The target was a nucleotidyltransferase-like protein from Gammaproteobacteria.

Target sequence: MNSEEQPFSEICRRLVDAYHPKRLILFGSQVWGTPDQDSDLDILVEVDETDEPVWKRPRKGYKALFGIGFPCDILVRTSEEIEREGAVPATLMHKIIADGQVIHGE

Starting minibinder sequence: MTEAQREELRDARLKLSYSQKFLPYAQSYIRNLQAAAAEQRRIRGPHLGATEALLAERLRMEAAIIKFIREPTVKVRSLAERYGAPQ

Folding the sequences together gives this model.
């Protein structure tokens, strides 16, 4: 089993523990680009509700992933926000809904 | 450093790290919305209003993120100096 597969499973586990999400959705260069060894792992965390503004939400995730040694970018959105933002064409959220890869949930 | 000092600095660095990562992402999103609005305007498209509303929301969010970053930047520098650690 190669080392890249091990960090991916652990990343998912830590994010599930931190957020208890409805879904984790992979996006970005790992899904629709040409990834290289320096590419970040881009993950959308879908939650039911939250009491934090959008820019504060990833803090729990980055804290949970401390020491993992693999670069990750985290977005955290409610299901309502995903639907509302994704309804606007040419947005990143629209592309995530259309082309993203569900890696946890449903 | 003590365990408590180490944890305090680690938490401050983590807060700074995720703020720094989020800002370029937010700014890229704004650029994409600006281009989308320009295209909707050019084609007289049906999504111009919604696109401009989302852009306005994201500009307000960028401003909030910039303010949010200032505190952890100063905090990490201050703690690193106080505890004799690298910044």
């Amino acid at each position: 089993m190669n080392s890249e597969e091990q960090p991916f499973s652990e990343i998912c586990r830590r994010l599930v523990d931190a957020y208890h999400p409805k879904r984790l959705i992979l996006f970005g260069s790992q899904v629709w680009g040409t990834p290289d060894q320096d590419s970040d792992l881009d993950i959308l965390v879908e939650v039911d509700e939250t009491d934090e503004p959008v820019w504060k939400r990833p803090r729990k995730g980055y804290k949970a992933l401390f020491g993992i040694g693999f670069p990750c970018d985290i977005l955290v959105r409610t299901s309502e926000e995903i639907e509302r933002e994704g309804a606007v064409p040419a947005t990143l959220m629209h592309k995530i809904i259309a082309d993203g890869q569900v890696i946890h949930g449903e | 450093m003590t365990e408590a000092q180490r944890e305090e600095l680690r938490d401050a660095r983590l807060k700074l790290s995720y703020s720094q990562k989020f800002l370029p992402y937010a700014q890229s999103y704004i650029r994409n919305l600006q281009a989308a609005a320009a295209e909707q305007r050019r084609i007289r498209g049906p999504h111009l209003g919604a696109t401009e509303a989302l852009l306005a929301e994201r500009l307000r969010m960028e401003a909030a993120i910039i303010k949010f970053i200032r505190e952890p930047t100063v905090k990490v520098r201050s703690l690193a100096e106080r505890y004799g650690a690298p910044q």

All structures and effects on binding described here were computational predictions, and none was measured.

The first step changed Y to E at position 29, in the binder's first helix, where the tyrosine had rested against target L92. With this mutation applied, predicted binding was enhanced, and the variant became the template, the design on which further mutations were made. The glutamate lay near target E85, a pairing of like charges that did not explain the gain.

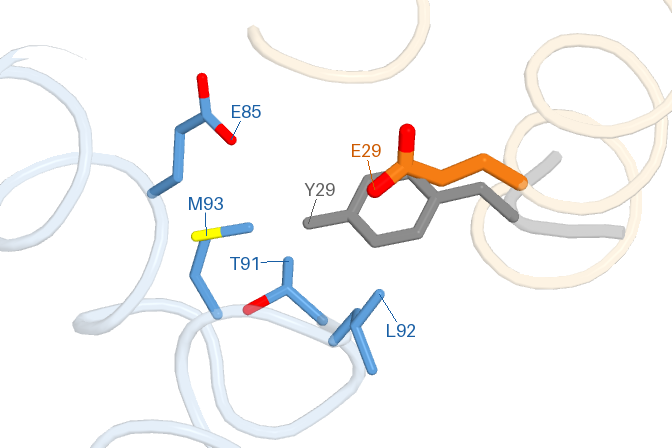
Y to E at position 29 near target E85, T91 and L92, with the old side chain in gray, the new one in orange and target residues in blue. Only one of the repeated predictions is pictured each time, with dashes for its possible hydrogen bonds; the text goes by what most predictions agree on, which may be fewer bonds.

The next step changed E to M at position 29, removing the carboxylate beside target E85. The prediction pointed to a loss of affinity, and the template kept E29. The variant could not be placed on the target with confidence, so no contacts explained the loss, although both tyrosine and methionine had now fared worse than the more polar glutamate.

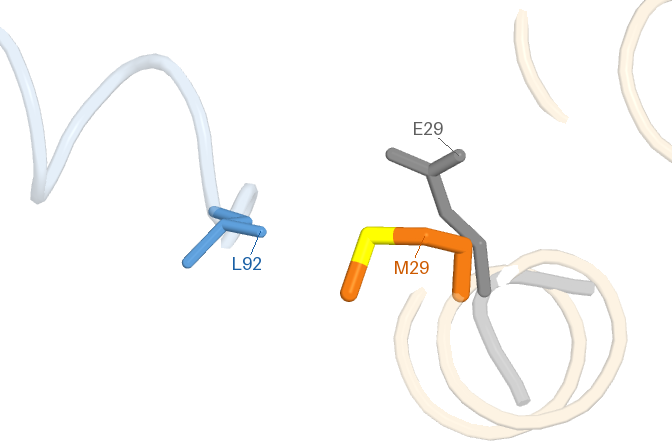
E to M at position 29, shown with target L92.

In the second helix, E to K at position 57 replaced a residue that formed a salt bridge with target R84. Against the template, this variant was predicted to lose heavily on binding, and it was discarded. No reliable bound arrangement emerged. Reversing the charge plausibly turned an attraction to the target arginine into a repulsion.

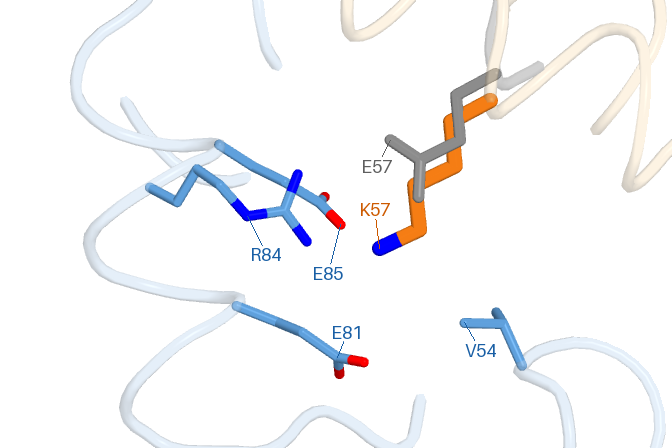
E to K at position 57, overlaid on the template's pose near target R84 and E85.

Three mutations then entered the second helix together: A to R at position 50, L to F at position 54 and R to P at position 58. The alanine had grazed target V88, the leucine had lain against target E85 and V88, and the arginine had paired with target E85 while sitting near the like charge of target R77. With all three applied, predicted binding was greatly reduced, and none was kept. The complex had no dependable geometry. Proline may have disrupted the helix, but the step could not assign the loss to any one mutation.

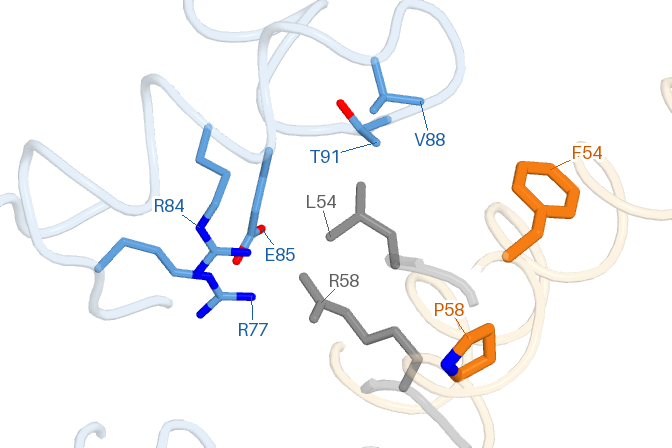
L to F at position 54 and R to P at position 58, overlaid on the template's pose near target R77, E85 and V88.

A to I at position 36 enlarged a first-helix residue that only just reached target A90. The prediction suggested little effect on affinity, and the template was unchanged. Isoleucine made fuller contact with target A90, and binder K15 no longer lay close to the like charge of target R59. Extra packing against this target loop apparently offered little.

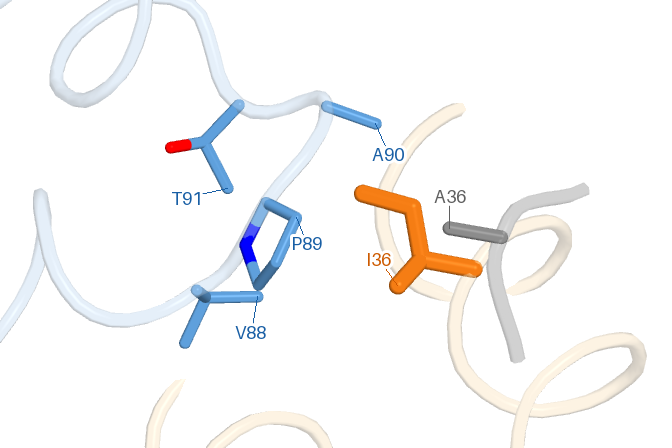
A to I at position 36, beside target P89, A90 and T91.

Also in the first helix, Y to V at position 18 removed a ring that lay against target R59 and Y62. The variant was predicted to outperform the template on binding and replaced it. Valine kept both contacts, while binder L14, K15 and F22 gained packing against target K63, R59 and V54, respectively. The smaller side chain probably let this stretch of helix settle more closely against the target helix.

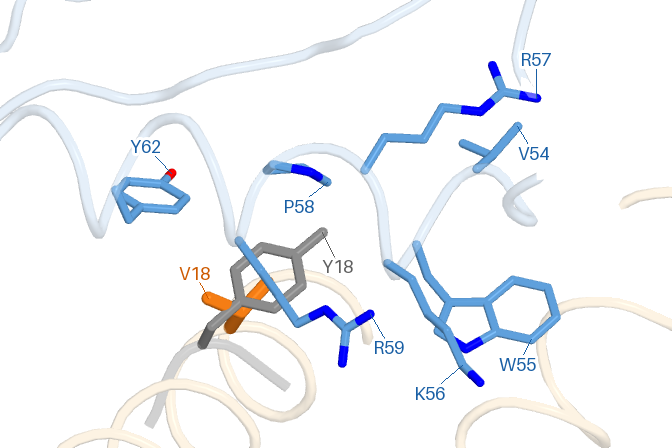
Y to V at position 18, shown with target W55, P58, R59 and Y62.

H to M at position 47 altered a second-helix residue that leaned on P89 in a target loop. With methionine in place, expected binding fell sharply, and the template retained H47. The binding mode was too uncertain to yield contacts. The histidine's contact with the proline may have been important in this particular template.

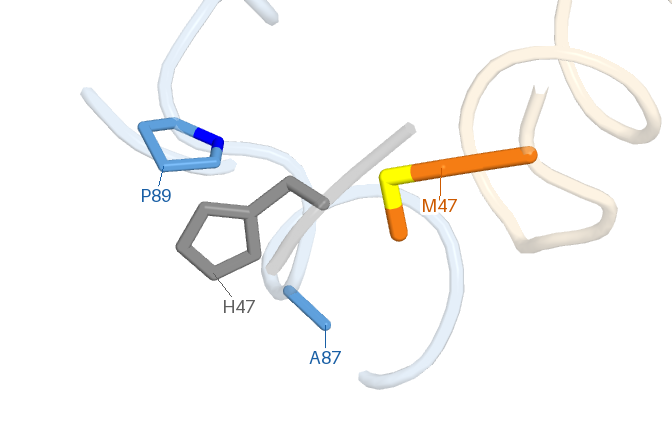
H to M at position 47, overlaid on the template's pose near target A87 and P89.

F to T at position 22 put a small polar residue in the first helix where a ring had met target V54 and W55. The prediction indicated roughly unchanged affinity, and the mutation was not kept. Threonine held only the W55 contact, while binder Y25 gained a hydrogen bond to target D42, which may have offset the lost packing.

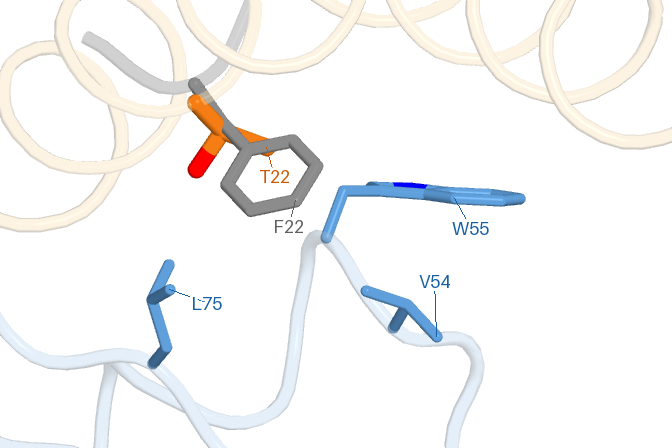
F to T at position 22, facing target V54, W55 and L75.

Near the start of the first helix, E to R at position 7 reversed the charge of a residue in marginal contact with target K63. The variant was predicted to tie with the template on binding and was set aside. Arginine found no stable partner, and binder Y25 lost its contact with target L92. Position 7 seemed too peripheral for its charge to matter much.

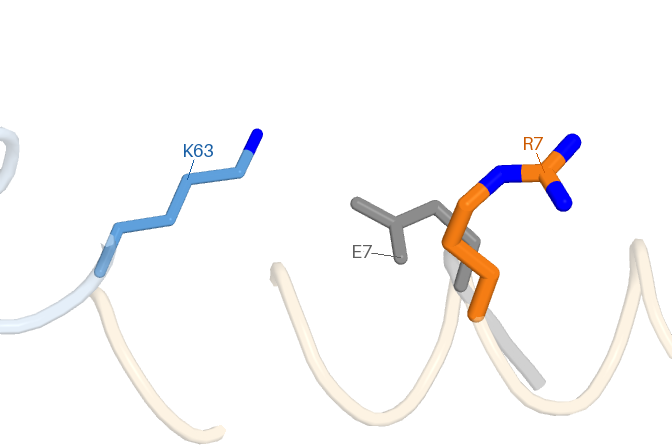
E to R at position 7, shown with target K63.

K to T at position 21 shortened another first-helix side chain. The lysine had lain along target Y62, hydrogen bonded to it and to the backbone of target C72, and formed a salt bridge with target D73. With this mutation applied, predicted binding was reduced, so K21 stayed. Threonine made no persistent contact with the target, presumably because it lacked both the reach and the positive charge of lysine.

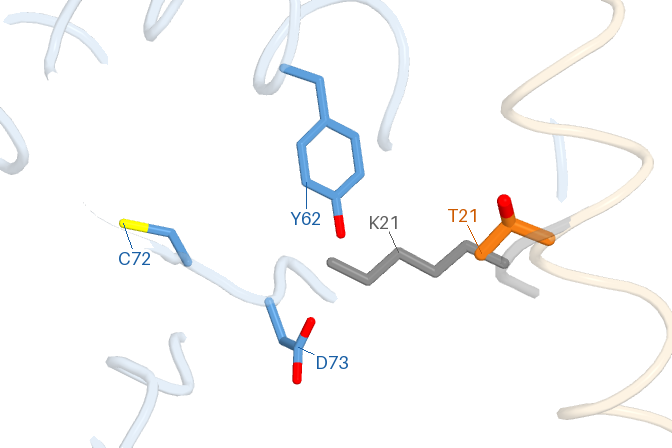
K to T at position 21, near target Y62, C72 and D73.

F to M at position 22 exchanged the ring contacting target V54 and W55 for a flexible nonpolar chain. The prediction signalled a large gain in affinity, and the variant became the template. Methionine contacted target W55 and L75. Binder Y25 gained a hydrogen bond to target R77 while losing contact with target L92, and binder F68 lost contact with target K56. Methionine may have spanned the space between the target's helix and strand better than either the rigid phenylalanine or the short threonine.

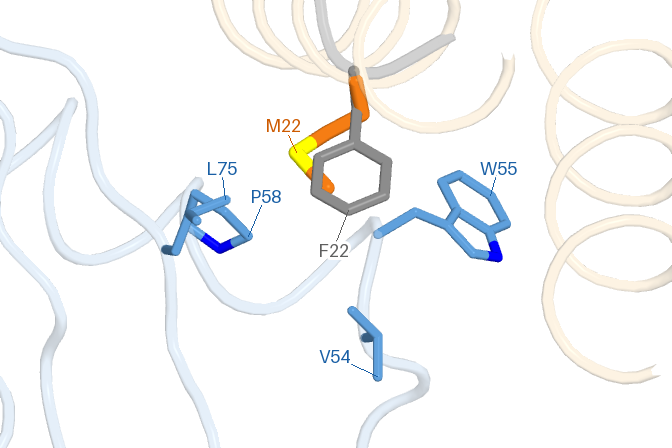
F to M at position 22, among target V54, W55, P58 and L75.

In the second helix, F to D at position 68 introduced a charge where the ring had rested on target W55. Against the template, predicted binding was about level, and F68 was retained. Aspartate still touched target W55 and added a salt bridge with target R59, which perhaps compensated for the smaller nonpolar surface.

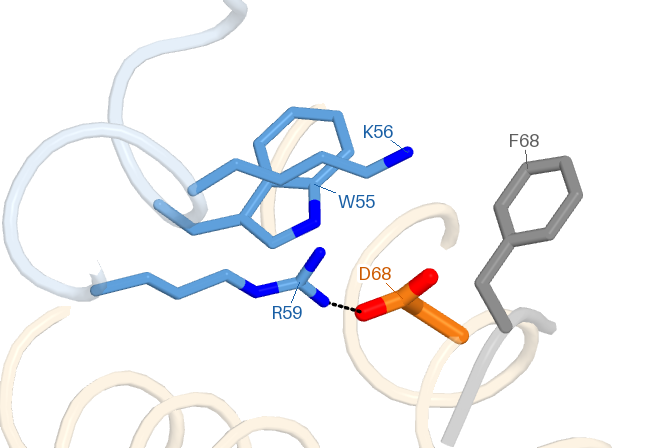
F to D at position 68, near target W55, K56 and R59.

M to Y at position 61 replaced a second-helix side chain seated against target V54 and W55. With tyrosine there, modelled binding was weakened, and the mutation was dropped. Both local contacts survived and binder F68 regained target K56, but binder R10 lost its packing against target F66, and binder Y25 lost its hydrogen bond to target R77. The bulkier ring probably shifted the binder at a cost to contacts elsewhere.

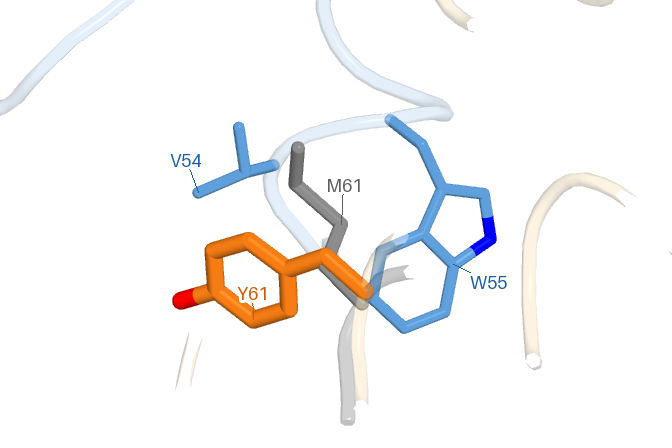
M to Y at position 61, shown with target V54 and W55.

R to F at position 58 removed the charge that paired with target E85 and lay close to target R77. The prediction suggested no real change in affinity, so the template stood. Phenylalanine lay against target E85, binder M22 reached target V54, binder Y25 regained target L92, and binder E29 hydrogen bonded to that leucine's backbone. These additions and the relief of repulsion may have balanced the lost salt bridge.

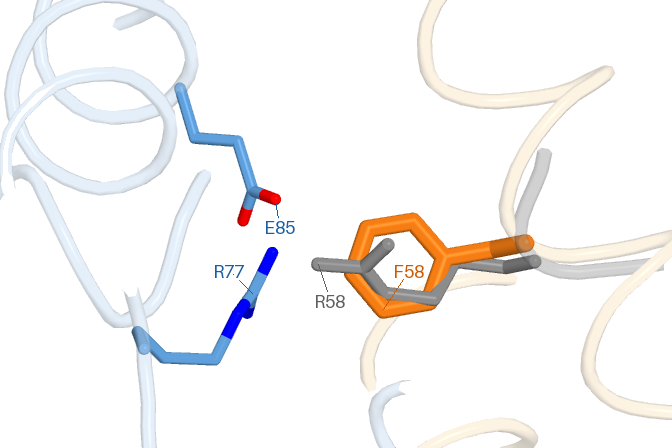
R to F at position 58, beside target R77 and E85.

F to R at position 68 placed a positive side chain where phenylalanine contacted target W55. This variant was predicted to fall behind the template on binding and was not kept. Arginine preserved the W55 contact but came close to target K56, and the hydrogen bond from binder Y25 to target R77 disappeared. Since aspartate had been tolerated, repulsion from this basic patch was a likelier cause than loss of the ring.

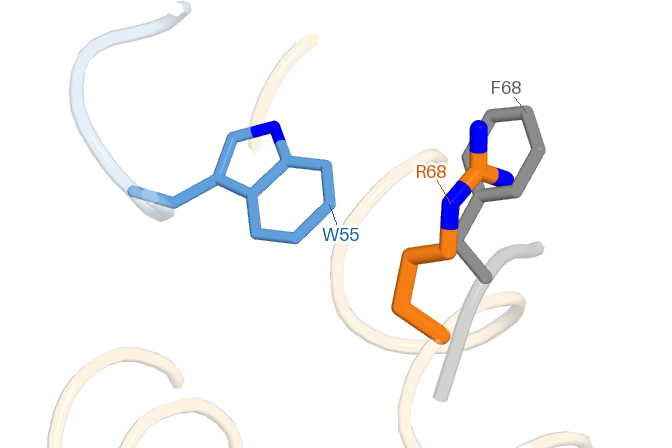
F to R at position 68, shown with target W55.

The next step combined H to M at position 47, R to F at position 58 and F to D at position 68. In the template, the histidine touched target P89, the arginine paired with target E85 near target R77, and the phenylalanine touched target W55. With the three applied, predicted binding was enhanced, and all were kept. The methionine now met target V88, the new phenylalanine target E85, and the aspartate target W55. Binder M22, Y25 and E29 gained the same contacts as with the mutation to F at position 58 alone. No single mutation could be credited, since separately two had been neutral and the one at position 47 strongly unfavorable. That test had used an earlier template, so the effect of methionine probably depended on the surrounding sequence.

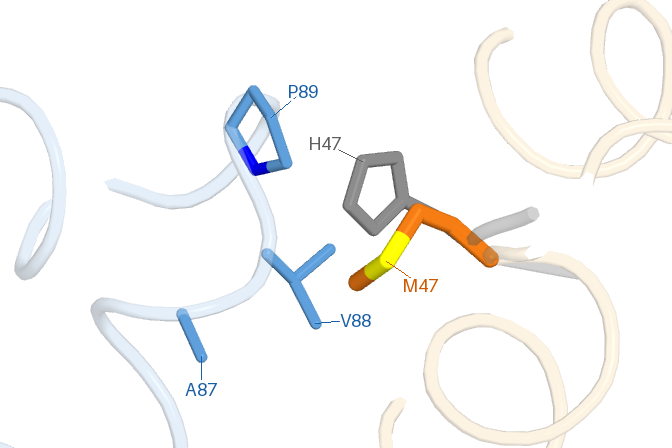
H to M at position 47, near target A87, V88 and P89.

This variant was the best overall, with a confidently modelled interface and far better predicted binding than the starting design. It differed from the start in carrying V18, M22, E29, M47, F58 and D68.

Final sequence: MTEAQREELRDARLKLSVSQKMLPYAQSEIRNLQAAAAEQRRIRGPMLGATEALLAEFLRMEAAIIKDIREPTVKVRSLAERYGAPQ

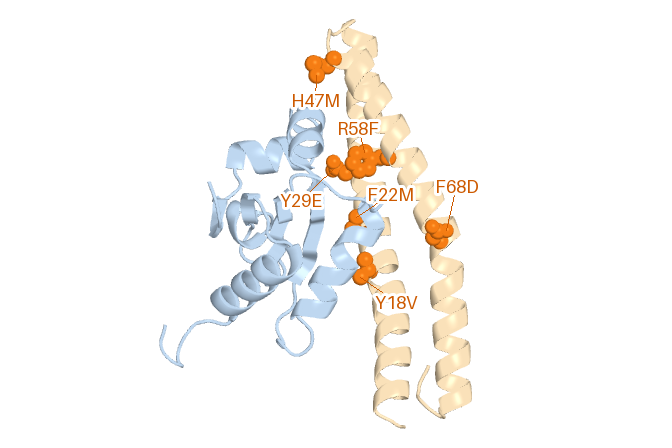
The final complex, with the target in pale blue, the binder in pale orange and side chains that differ from the start as orange spheres.

Overall, the predictions favored a binder that met target V54, W55 and L75 with flexible nonpolar side chains, preferring methionine to the aromatic residues tried at positions 22 and 61. They also favored a compact valine at position 18 against target R59 and Y62. Around this core, they favored lysine at position 21 for target Y62 and D73, glutamate at position 57 for target R84, and glutamate at position 29 beside target T91 and L92. Binder M47, F58 and D68 were advantageous only as a set, while the mutations at positions 7 and 36 made little difference. The predictions disfavored shortening binder K21, placing a positive charge at position 57 or 68, introducing M47 in isolation and, less certainly, putting proline within the second helix.